Designing a nanobody against a YigZ family protein

A tyrosine on a strand of the target, a YigZ family protein, offers a binder both an aromatic ring and backbone groups for hydrogen bonding. The site also takes in a loop with two glycines, a partly nonpolar helix face and several charged residues.

Target sequence: MQTSYKTVYAGGTSEIIEKKSRFIATVIPIKSEEEALSFIEQMKKKNWDASHNCSAYVLGLNQELQRCSDDGEPSKTAGRPMLDILLGEGIHNTAVVVTRYFGGTLLGTGGLVRAYQSAAKEGLANSIIIEKHFGKQYEITTDYNGIGKLQYIAGTMNLTILSTDYTDIVKATLLIPPDAFGSFQKKITEATNGRAVMEELADVYYAFLDQEILIENA

Starting nanobody: QVQLVESGGGLVQAGGSLTLSCVASGRIFRRNLMGWFRQAPGKEREFVAAIDWVIDETNYADSVKGRFTISRDDAKNTVYLQMNSLKPEETAVYYCAAGNEFTFGSTAENYAYWGQGTQVTVSS

Co-folded model of the target and the binder:
């Protein structure tokens, strides 16, 4: 199971011009195929006077749902190239429409592939992309002798301490990825002679944006 | 920590106008989708309006089309709801919301961030 993936936090747009044709990319995050189809339909309605509204989208933690459309361009010259950009960038839960206004000069098959890929790539570059991680929140209860050891272990394992509450005992909340749990548990148990108590709180997805942590329940 | 702050609510006579404001933190404001919902006493929260600036679209509940306008000011991280020709049945708490993921529409499930709400009262 993949424990992290990239997705779009906020979509963006781009425009490129090739041989007088305009290729306008619009990128959005999606949660379902219904959202992708609704997005594509709205783009076709808004840009009814465009020559083509080509699309691609991917969904799922393993990018398992993949769709694309050439919308009247020659087969596999638009939708598939755009989808390949999403897959190659490792992007999940994202849809792209590239709207073309024909400029009077034909591009040939290779020119079309390059134009649609370039538009999609630039649209993604103008989007805000985050990496979401799966992890578990744990509350660690220990004494004042144990908190320094906990902080050292978390630091060396590059784990995030969300908060620490100092009363007559110390309670710290950590984010622990599944693949780090066994190692962390062993280290804290040994360092505190079994006195630290761990309690699982929640399964979460978390990401870092502008040095802030974004947390959501899984 | 308050992420979305509504203001501009109050008492207004039927047929009058009111402008609501929603100031968002920079992170929240960068979401593509922002919207307004309202909840009258004893009723479920209902969609009023949404704006998506990536696809350059606005969407309105049928009951407010032609009377309400949603807009945004990027310099102030603010979304506005201009409400004209107000009716007594539009008395409600109005909520600003920001999308967790990009979606079109009227479904509250597609909004991850919510303000505390501002009261609008329309007298007859």
């Amino acid at each position: 199971m993949q424990t992290s993936y990239k997705t779009v936090y906020a979509g963006g747009t781009s425009e490129i011009i090739e041989k007088k044709s305009r290729f306008i990319a619009t990128v959005i995050p999606i949660k379902s195929e219904e959202e992708a189809l609704s997005f594509i339909e709205q783009m076709k309605k808004k840009n009814w006077d465009a020559s083509h509204n080509c699309s691609a989208y991917v969904l799922g933690l393993n990018q398992e749902l993949q769709r694309c459309s050439d919308d009247g361009e020659p087969s596999k010259t638009a939708g598939r190239p755009m989808l390949d950009i999403l897959l190659g960038e490792g992007i999940h839960n994202t849809a792209v429409v590239v709207t073309r206004y024909f400029g009077g000069t034909l591009l040939g098959t290779g020119g079309l592939v390059r134009a649609y890929q370039s538009a999609a790539k630039e649209g993604l570059a103008n989007s805000i992309i985050i990496e979401k991680h799966f992890g578990k929140q744990y509350e660690i209860t220990t004494d004042y002798n144990g908190i320094g050891k906990l902080q050292y272990i978390a630091g060396t394992m590059n784990l995030t301490i969300l908060s620490t509450d100092y009363t007559d005992i110390v309670k710290a909340t950590l984010l622990i990825p599944p693949d780090a749990f066994g190692s962390f548990q062993k280290k804290i148990t040994e360092a505190t002679n079994g006195r630290a108590v761990m309690e699982e709180l929640a399964d979460v997805y978390y990401a870092f944006l502008d040095q802030e942590i974004l947390i959501e329940n899984a | 920590q308050v992420q979305l702050v509504e203001s501009g609510g109050g008492l207004v006579q039927a047929g009058g106008s009111l402008t609501l404001s929603c100031v968002a933190s920079g992170r929240i404001f960068r979401r593509n989708l922002m919207g307004w919902f309202r909840q009258a006493p004893g009723k479920e929260r209902e969609f009023v309006a949404a704006i998506d600036w990536v696809i350059d679209e606005t969407n309105y509940a049928d009951s407010v089309k032609g009377r309400f306008t949603i807009s945004r000011d990027d310099a102030k991280n603010t979304v506005y709801l201009q409400m004209n020709s107000l009716k007594p049945e539009e008395t409600a708490v109005y909520y600003c919301a920001a999308g967790n993921e990009f979606t079109f529409g009227s479904t509250a499930e597609n909004y991850a961030y919510w303000g505390q709400g501002t009261q609008v009262t329309v007298s007859s």

Numbering runs sequentially along each chain, not by an antibody scheme. Of the nanobody's three binding loops, CDR1 starts out against that tyrosine, Tyr9, while CDR2 meets target Gly11, Gly12, Phe39 and Met43, and CDR3 reaches target Ile28, Lys31 and the helix. All structures and binding changes here come from computation, not measurement. Each design makes one swap in the baseline, the best nanobody so far.

1. If Glu101 to Arg is adopted in CDR3, is it worth keeping? Result: Not especially; predicted binding barely changes, and the baseline stays. The glutamate packs against target Lys31 and forms a salt bridge with Lys132. Arginine pairs with target Glu35 instead, but brings its positive charge near Lys31. Binder Phe104 gains contact with Glu35, while binder Arg27 and Arg30 lose contacts, so gains and losses may cancel.

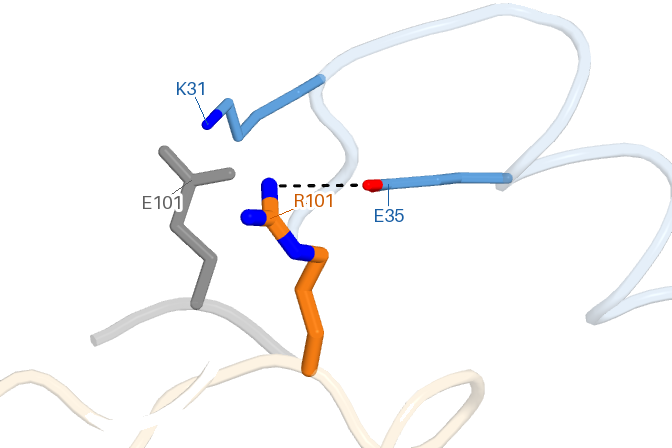
Glu101 to Arg, with the old binder laid onto the new pose, the old side chain gray, the new one orange, and target Lys31 and Glu35 blue. Dashes in these pictures mark polar contacts in a single prediction; the discussion ignores those that don't recur across predictions.

2. What is the call on Arg27 to Tyr in CDR1: keep, cut or indifferent? Result: Cut; predicted binding worsens sharply. The arginine pairs with target Glu212, rests against Leu214 and uses its backbone to hydrogen-bond to Tyr9. The variant cannot be placed reliably on the target, possibly because neutral tyrosine cannot replace the salt bridge.

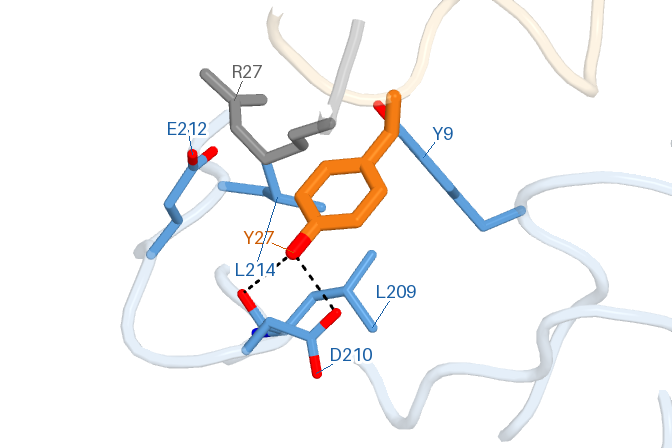
Arg27 to Tyr, with target Tyr9, Glu212 and Leu214.

3. Does Val54 to Ala in CDR2 damage binding? Result: It does; modelled binding suffers. Valine lies against target Gly11 and Gly12, whose lack of side chains allows a close approach. No dependable complex emerges with alanine, which may be too small to cover that surface.

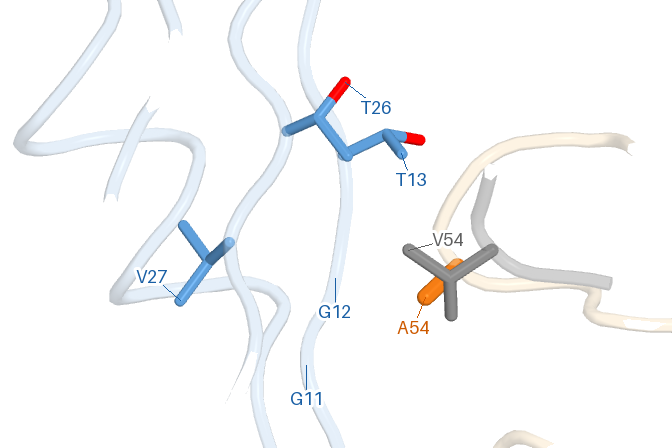
Val54 to Ala, with target Gly11, Gly12 and Thr26.

4. Would Ile55 to Phe in CDR2 be worth keeping? Result: No; predicted binding declines steeply. Isoleucine sits against Phe39 and Met43 on the target helix. Phenylalanine is also nonpolar, but its larger, rigid ring may not fit there. This design's position on the target is too uncertain to confirm that.

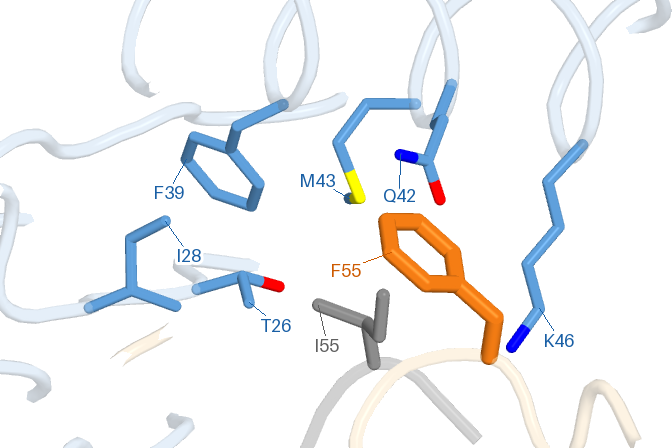
Ile55 to Phe, with target Phe39, Gln42 and Met43.

5. Keep, cut or indifferent on Asn100 to Arg in CDR3? Result: Cut; computed binding worsens. The asparagine has no steady partner on the target, and the arginine design has no trustworthy placement, so the contacts leave the loss unexplained.

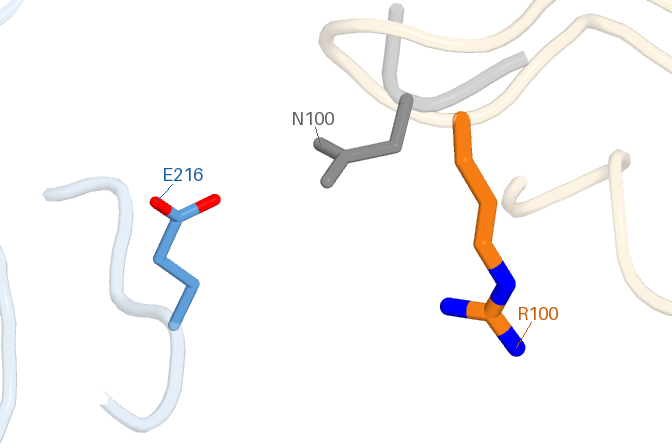
Asn100 to Arg, with target Glu216.

6. Is binding harmed by Asn110 to Tyr in CDR3? Result: It is; predicted binding suffers. The asparagine makes no lasting contact with the target, and with the aromatic ring in its place the complex becomes uncertain. No particular interaction accounts for the decline.

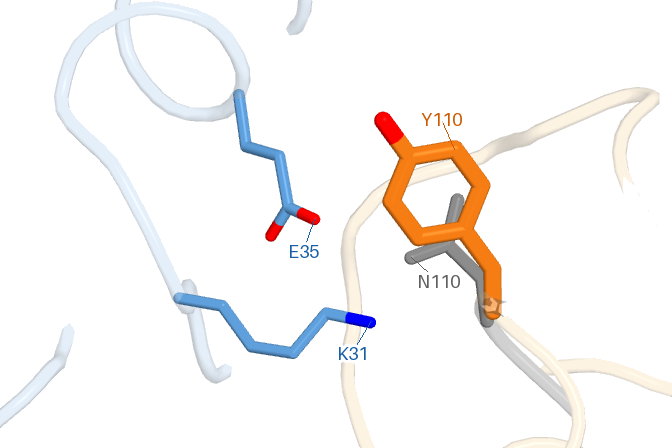
Asn110 to Tyr, laid onto the earlier design's pose, with target Lys31 and Glu35.

7. If Asn110 to Glu is adopted, does it earn its place? Result: No; binding is expected to decline. This swap adds a negative charge where there is no steady target contact, and again no reliable complex results. Since both tyrosine and glutamate lose ground, asparagine may help the loop hold its shape.

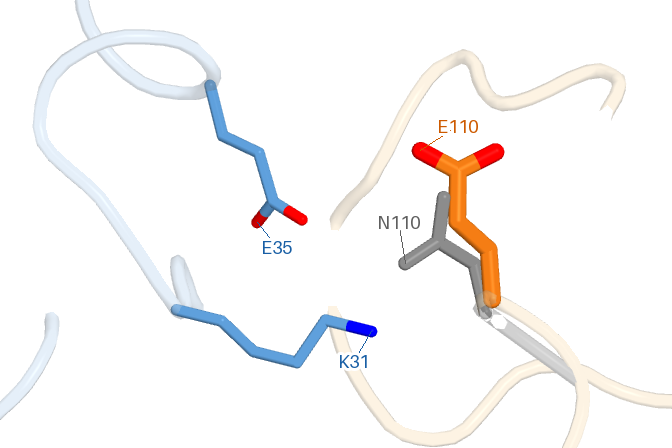
Asn110 to Glu, laid onto the earlier design's pose, with target Lys31 and Glu35.

8. What is the call on Asn32 to His in CDR1? Result: Cut; modelled binding worsens. Asparagine touches target Ala10 and hydrogen-bonds to the backbone of Gly11. Histidine's contacts cannot be established, but its polar ring may be a poor match for this space.

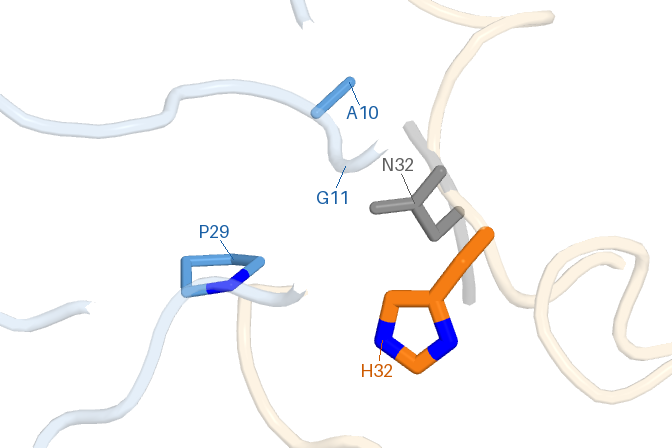
Asn32 to His, with target Ala10, Gly11 and Pro29.

9. Does Glu101 to Asp damage binding? Result: It does; predicted binding weakens. Aspartate keeps the charge but is one carbon shorter, and the design finds no convincing placement. It may lack the reach that lets glutamate pair with target Lys132, or arginine with target Glu35.

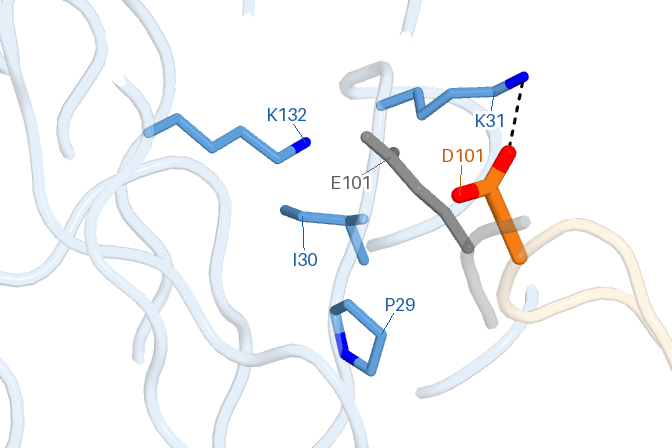
Glu101 to Asp, with target Lys31 and Lys132.

10. Would Trp53 to Arg in CDR2 be worth keeping? Result: Yes; predicted binding improves, and this design becomes the baseline. Tryptophan has no consistent contact with the target, whereas arginine hydrogen-bonds to the backbone of target Gly11. Binder Arg27 also gains packing against target Tyr9. A long, flexible hydrogen-bond donor seems to suit the accessible backbone of the glycine loop.

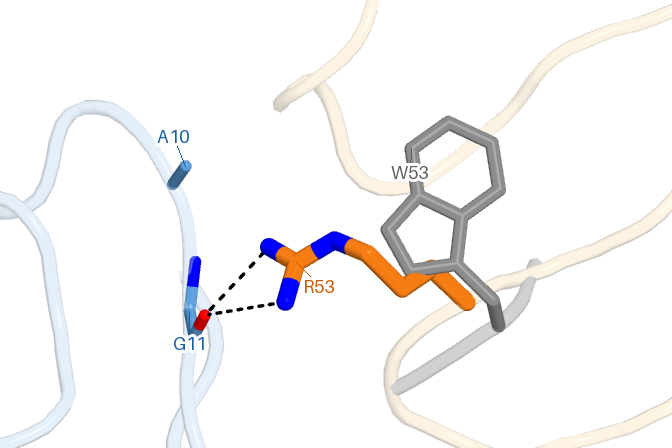
Trp53 to Arg, with target Ala10 and Gly11.

11. Keep, cut or indifferent on Val54 to Thr? Result: Cut; computed binding worsens. Valine packs against target Gly11, while the similarly shaped threonine hydrogen-bonds to its backbone. The new bond may not repay the cost of taking a hydroxyl out of water. Together with the alanine design, this suggests a need for nonpolar bulk.

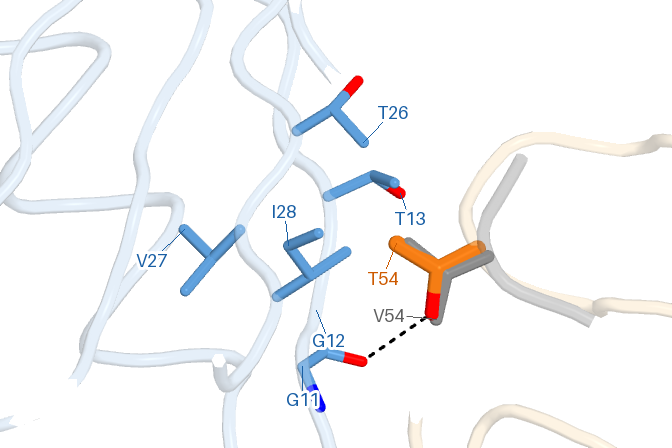
Val54 to Thr, with target Gly11, Gly12 and Ile28.

12. Does Arg30 to Lys in CDR1 hurt binding? Result: It doesn't; predicted binding is about the same, and the baseline retains arginine. Both side chains lie against target Ile128 and form a salt bridge with Asp210. Either long, positive residue appears able to do this job.

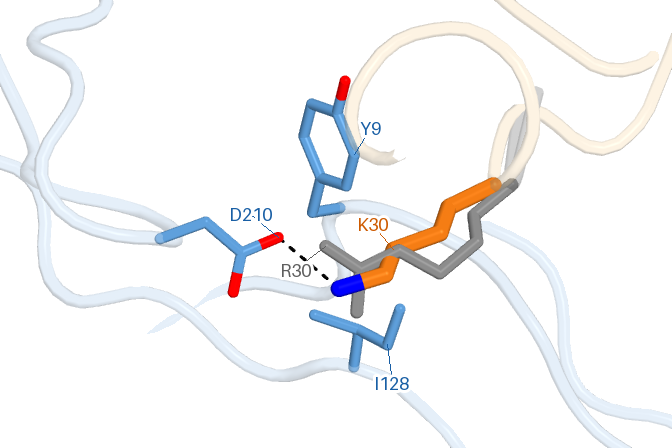
Arg30 to Lys, with target Tyr9, Ile128 and Asp210.

13. If Ala112 to Asp is adopted in CDR3, is it worth keeping? Result: Yes; modelled binding improves, and Asp112 joins Arg53 in the baseline. Neither alanine nor aspartate contacts the target steadily, so the effect may be indirect. Binder Glu57 gains a salt bridge with target Lys46, and binder Thr103 a hydrogen bond to target Gln42. Meanwhile, binder Arg27 leaves target Leu209, and binder Phe102 leaves target Ile28 and Phe39. The contacts do not show why this trade is favorable.

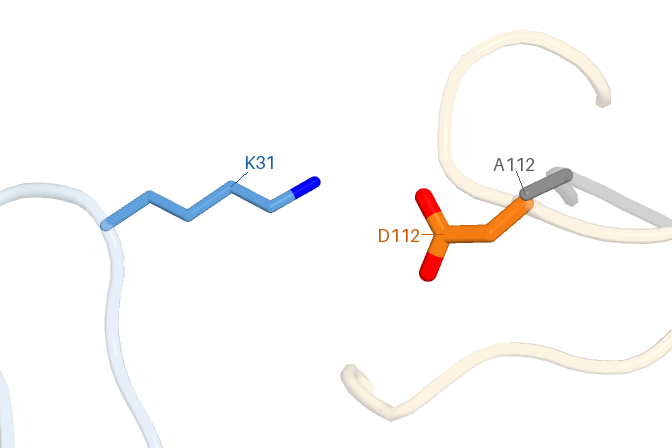
Ala112 to Asp, with target Lys31.

14. What is the call on Asn32 to Ile? Result: Keep; predicted binding improves, and Ile32 enters the baseline. Asparagine's hydrogen bond to the target Gly11 backbone gives way to packing against target Ile28 and Pro29, and the nanobody shifts. Binder Arg27 gains target Leu209 and a salt bridge with Asp210, losing Leu214 and its backbone bond to Tyr9. Binder Arg30 trades target Asp210 for a hydrogen bond to the Asn126 backbone. A branched, nonpolar side chain may fit this patch in a way that histidine cannot.

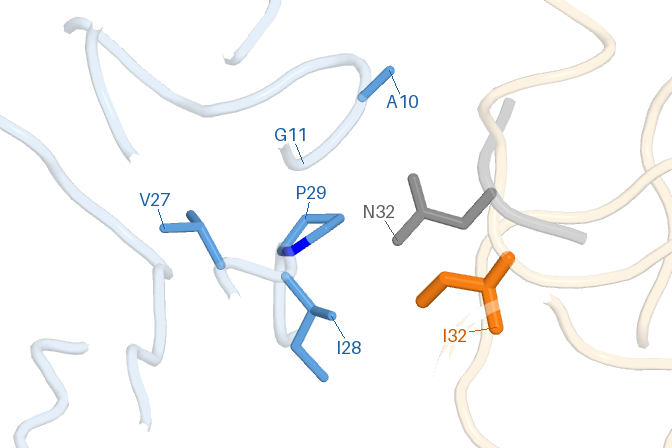
Asn32 to Ile, with target Gly11, Ile28 and Pro29.

15. Is binding damaged by Arg31 to Val in CDR1? Result: It is; predicted binding suffers badly. Arginine lies against target Tyr9, and its long chain and flat charged tip are well suited to an aromatic neighbor. Valine may be too short to do the same, though the design yields no reliable structure of the complex.

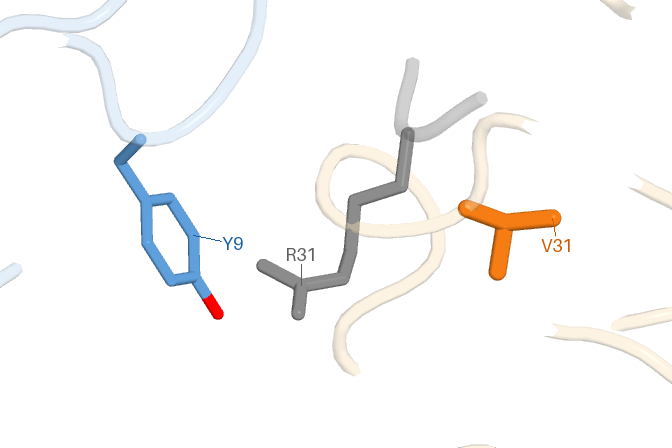
Arg31 to Val, with target Tyr9.

16. Would Arg30 to Ser be worth adopting? Result: No; computed binding declines. Arginine reaches the backbone of target Asn126 and rests on Ile128, whereas serine only grazes target Ala10. Binder Arg31 gains a hydrogen bond to target Tyr9, but binder Ile32 loses target Pro29. Since an earlier baseline tolerates lysine, length and perhaps positive charge seem to matter.

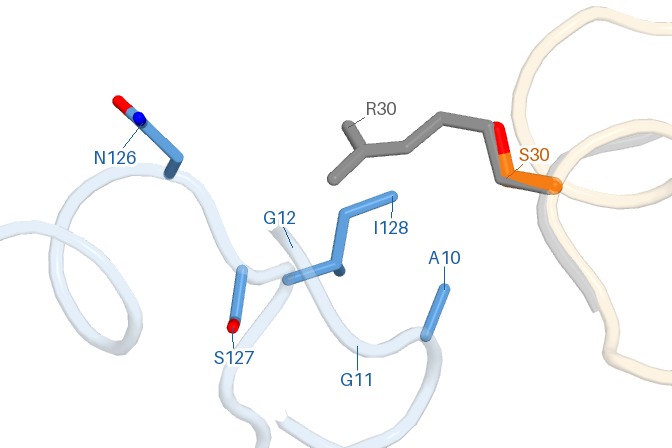
Arg30 to Ser, with target Ala10, Asn126 and Ile128.

17. Keep, cut or indifferent on Glu101 to Trp? Result: Cut; predicted binding is far worse. In this baseline the glutamate forms a salt bridge with target Lys31, while tryptophan merely brushes target Glu35. The nanobody shifts, and binder Arg27 regains target Leu214 and its backbone bond to Tyr9 but loses Asp210. Binder Arg30 and Val54 lose target Asn126 and Phe39, respectively. Taken together, the swaps here suggest that the position needs a charge with enough reach to find a partner.

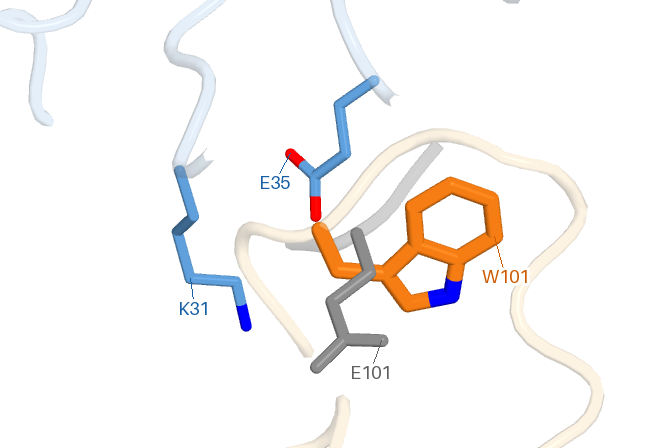
Glu101 to Trp, with target Lys31 and Glu35.

The best overall is design 14, which carries Trp53 to Arg, Ala112 to Asp and Asn32 to Ile. It is predicted to bind far better than the starting nanobody, and its interface is modelled with confidence.

Final nanobody: QVQLVESGGGLVQAGGSLTLSCVASGRIFRRILMGWFRQAPGKEREFVAAIDRVIDETNYADSVKGRFTISRDDAKNTVYLQMNSLKPEETAVYYCAAGNEFTFGSTAENYDYWGQGTQVTVSS

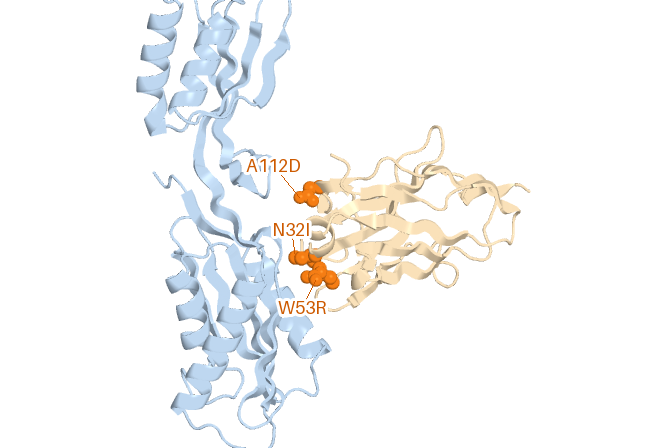
The whole final complex, with the target pale blue, the binder pale orange, and the side chains of binder Ile32, Arg53 and Asp112 as orange spheres.

What does this target want from a binder? The predictions favor long, positive side chains in CDR1. Binder Arg27 pairs with target Asp210 and Glu212 and joins binder Arg31 against target Tyr9, while binder Arg30 reaches target Asn126 and Ile128. They also favor arginine at binder position 53, bonding to the target Gly11 backbone, and aspartate at 112, for less clear reasons.

Branched, nonpolar residues are preferred at binder positions 32, 54 and 55, which cover target Ile28, Pro29 and the helix from Phe39 to Lys46. Binder position 101 does best with a long, charged side chain. In the final model, binder Phe102 also lies across the helix, Asp56 pairs with target Lys46, and binder Asn100 and Tyr113 hydrogen-bond to target Tyr9, though of these only Asn100 is tested by a swap.

The predictions argue against replacing the CDR1 arginines with neutral residues, making binder position 54 smaller or polar, shortening 101, or putting rings at 32, 55 or 101. They also caution against treating positions without steady contacts as free to change, since the swaps tried at binder Asn100 and Asn110 all weaken predicted binding.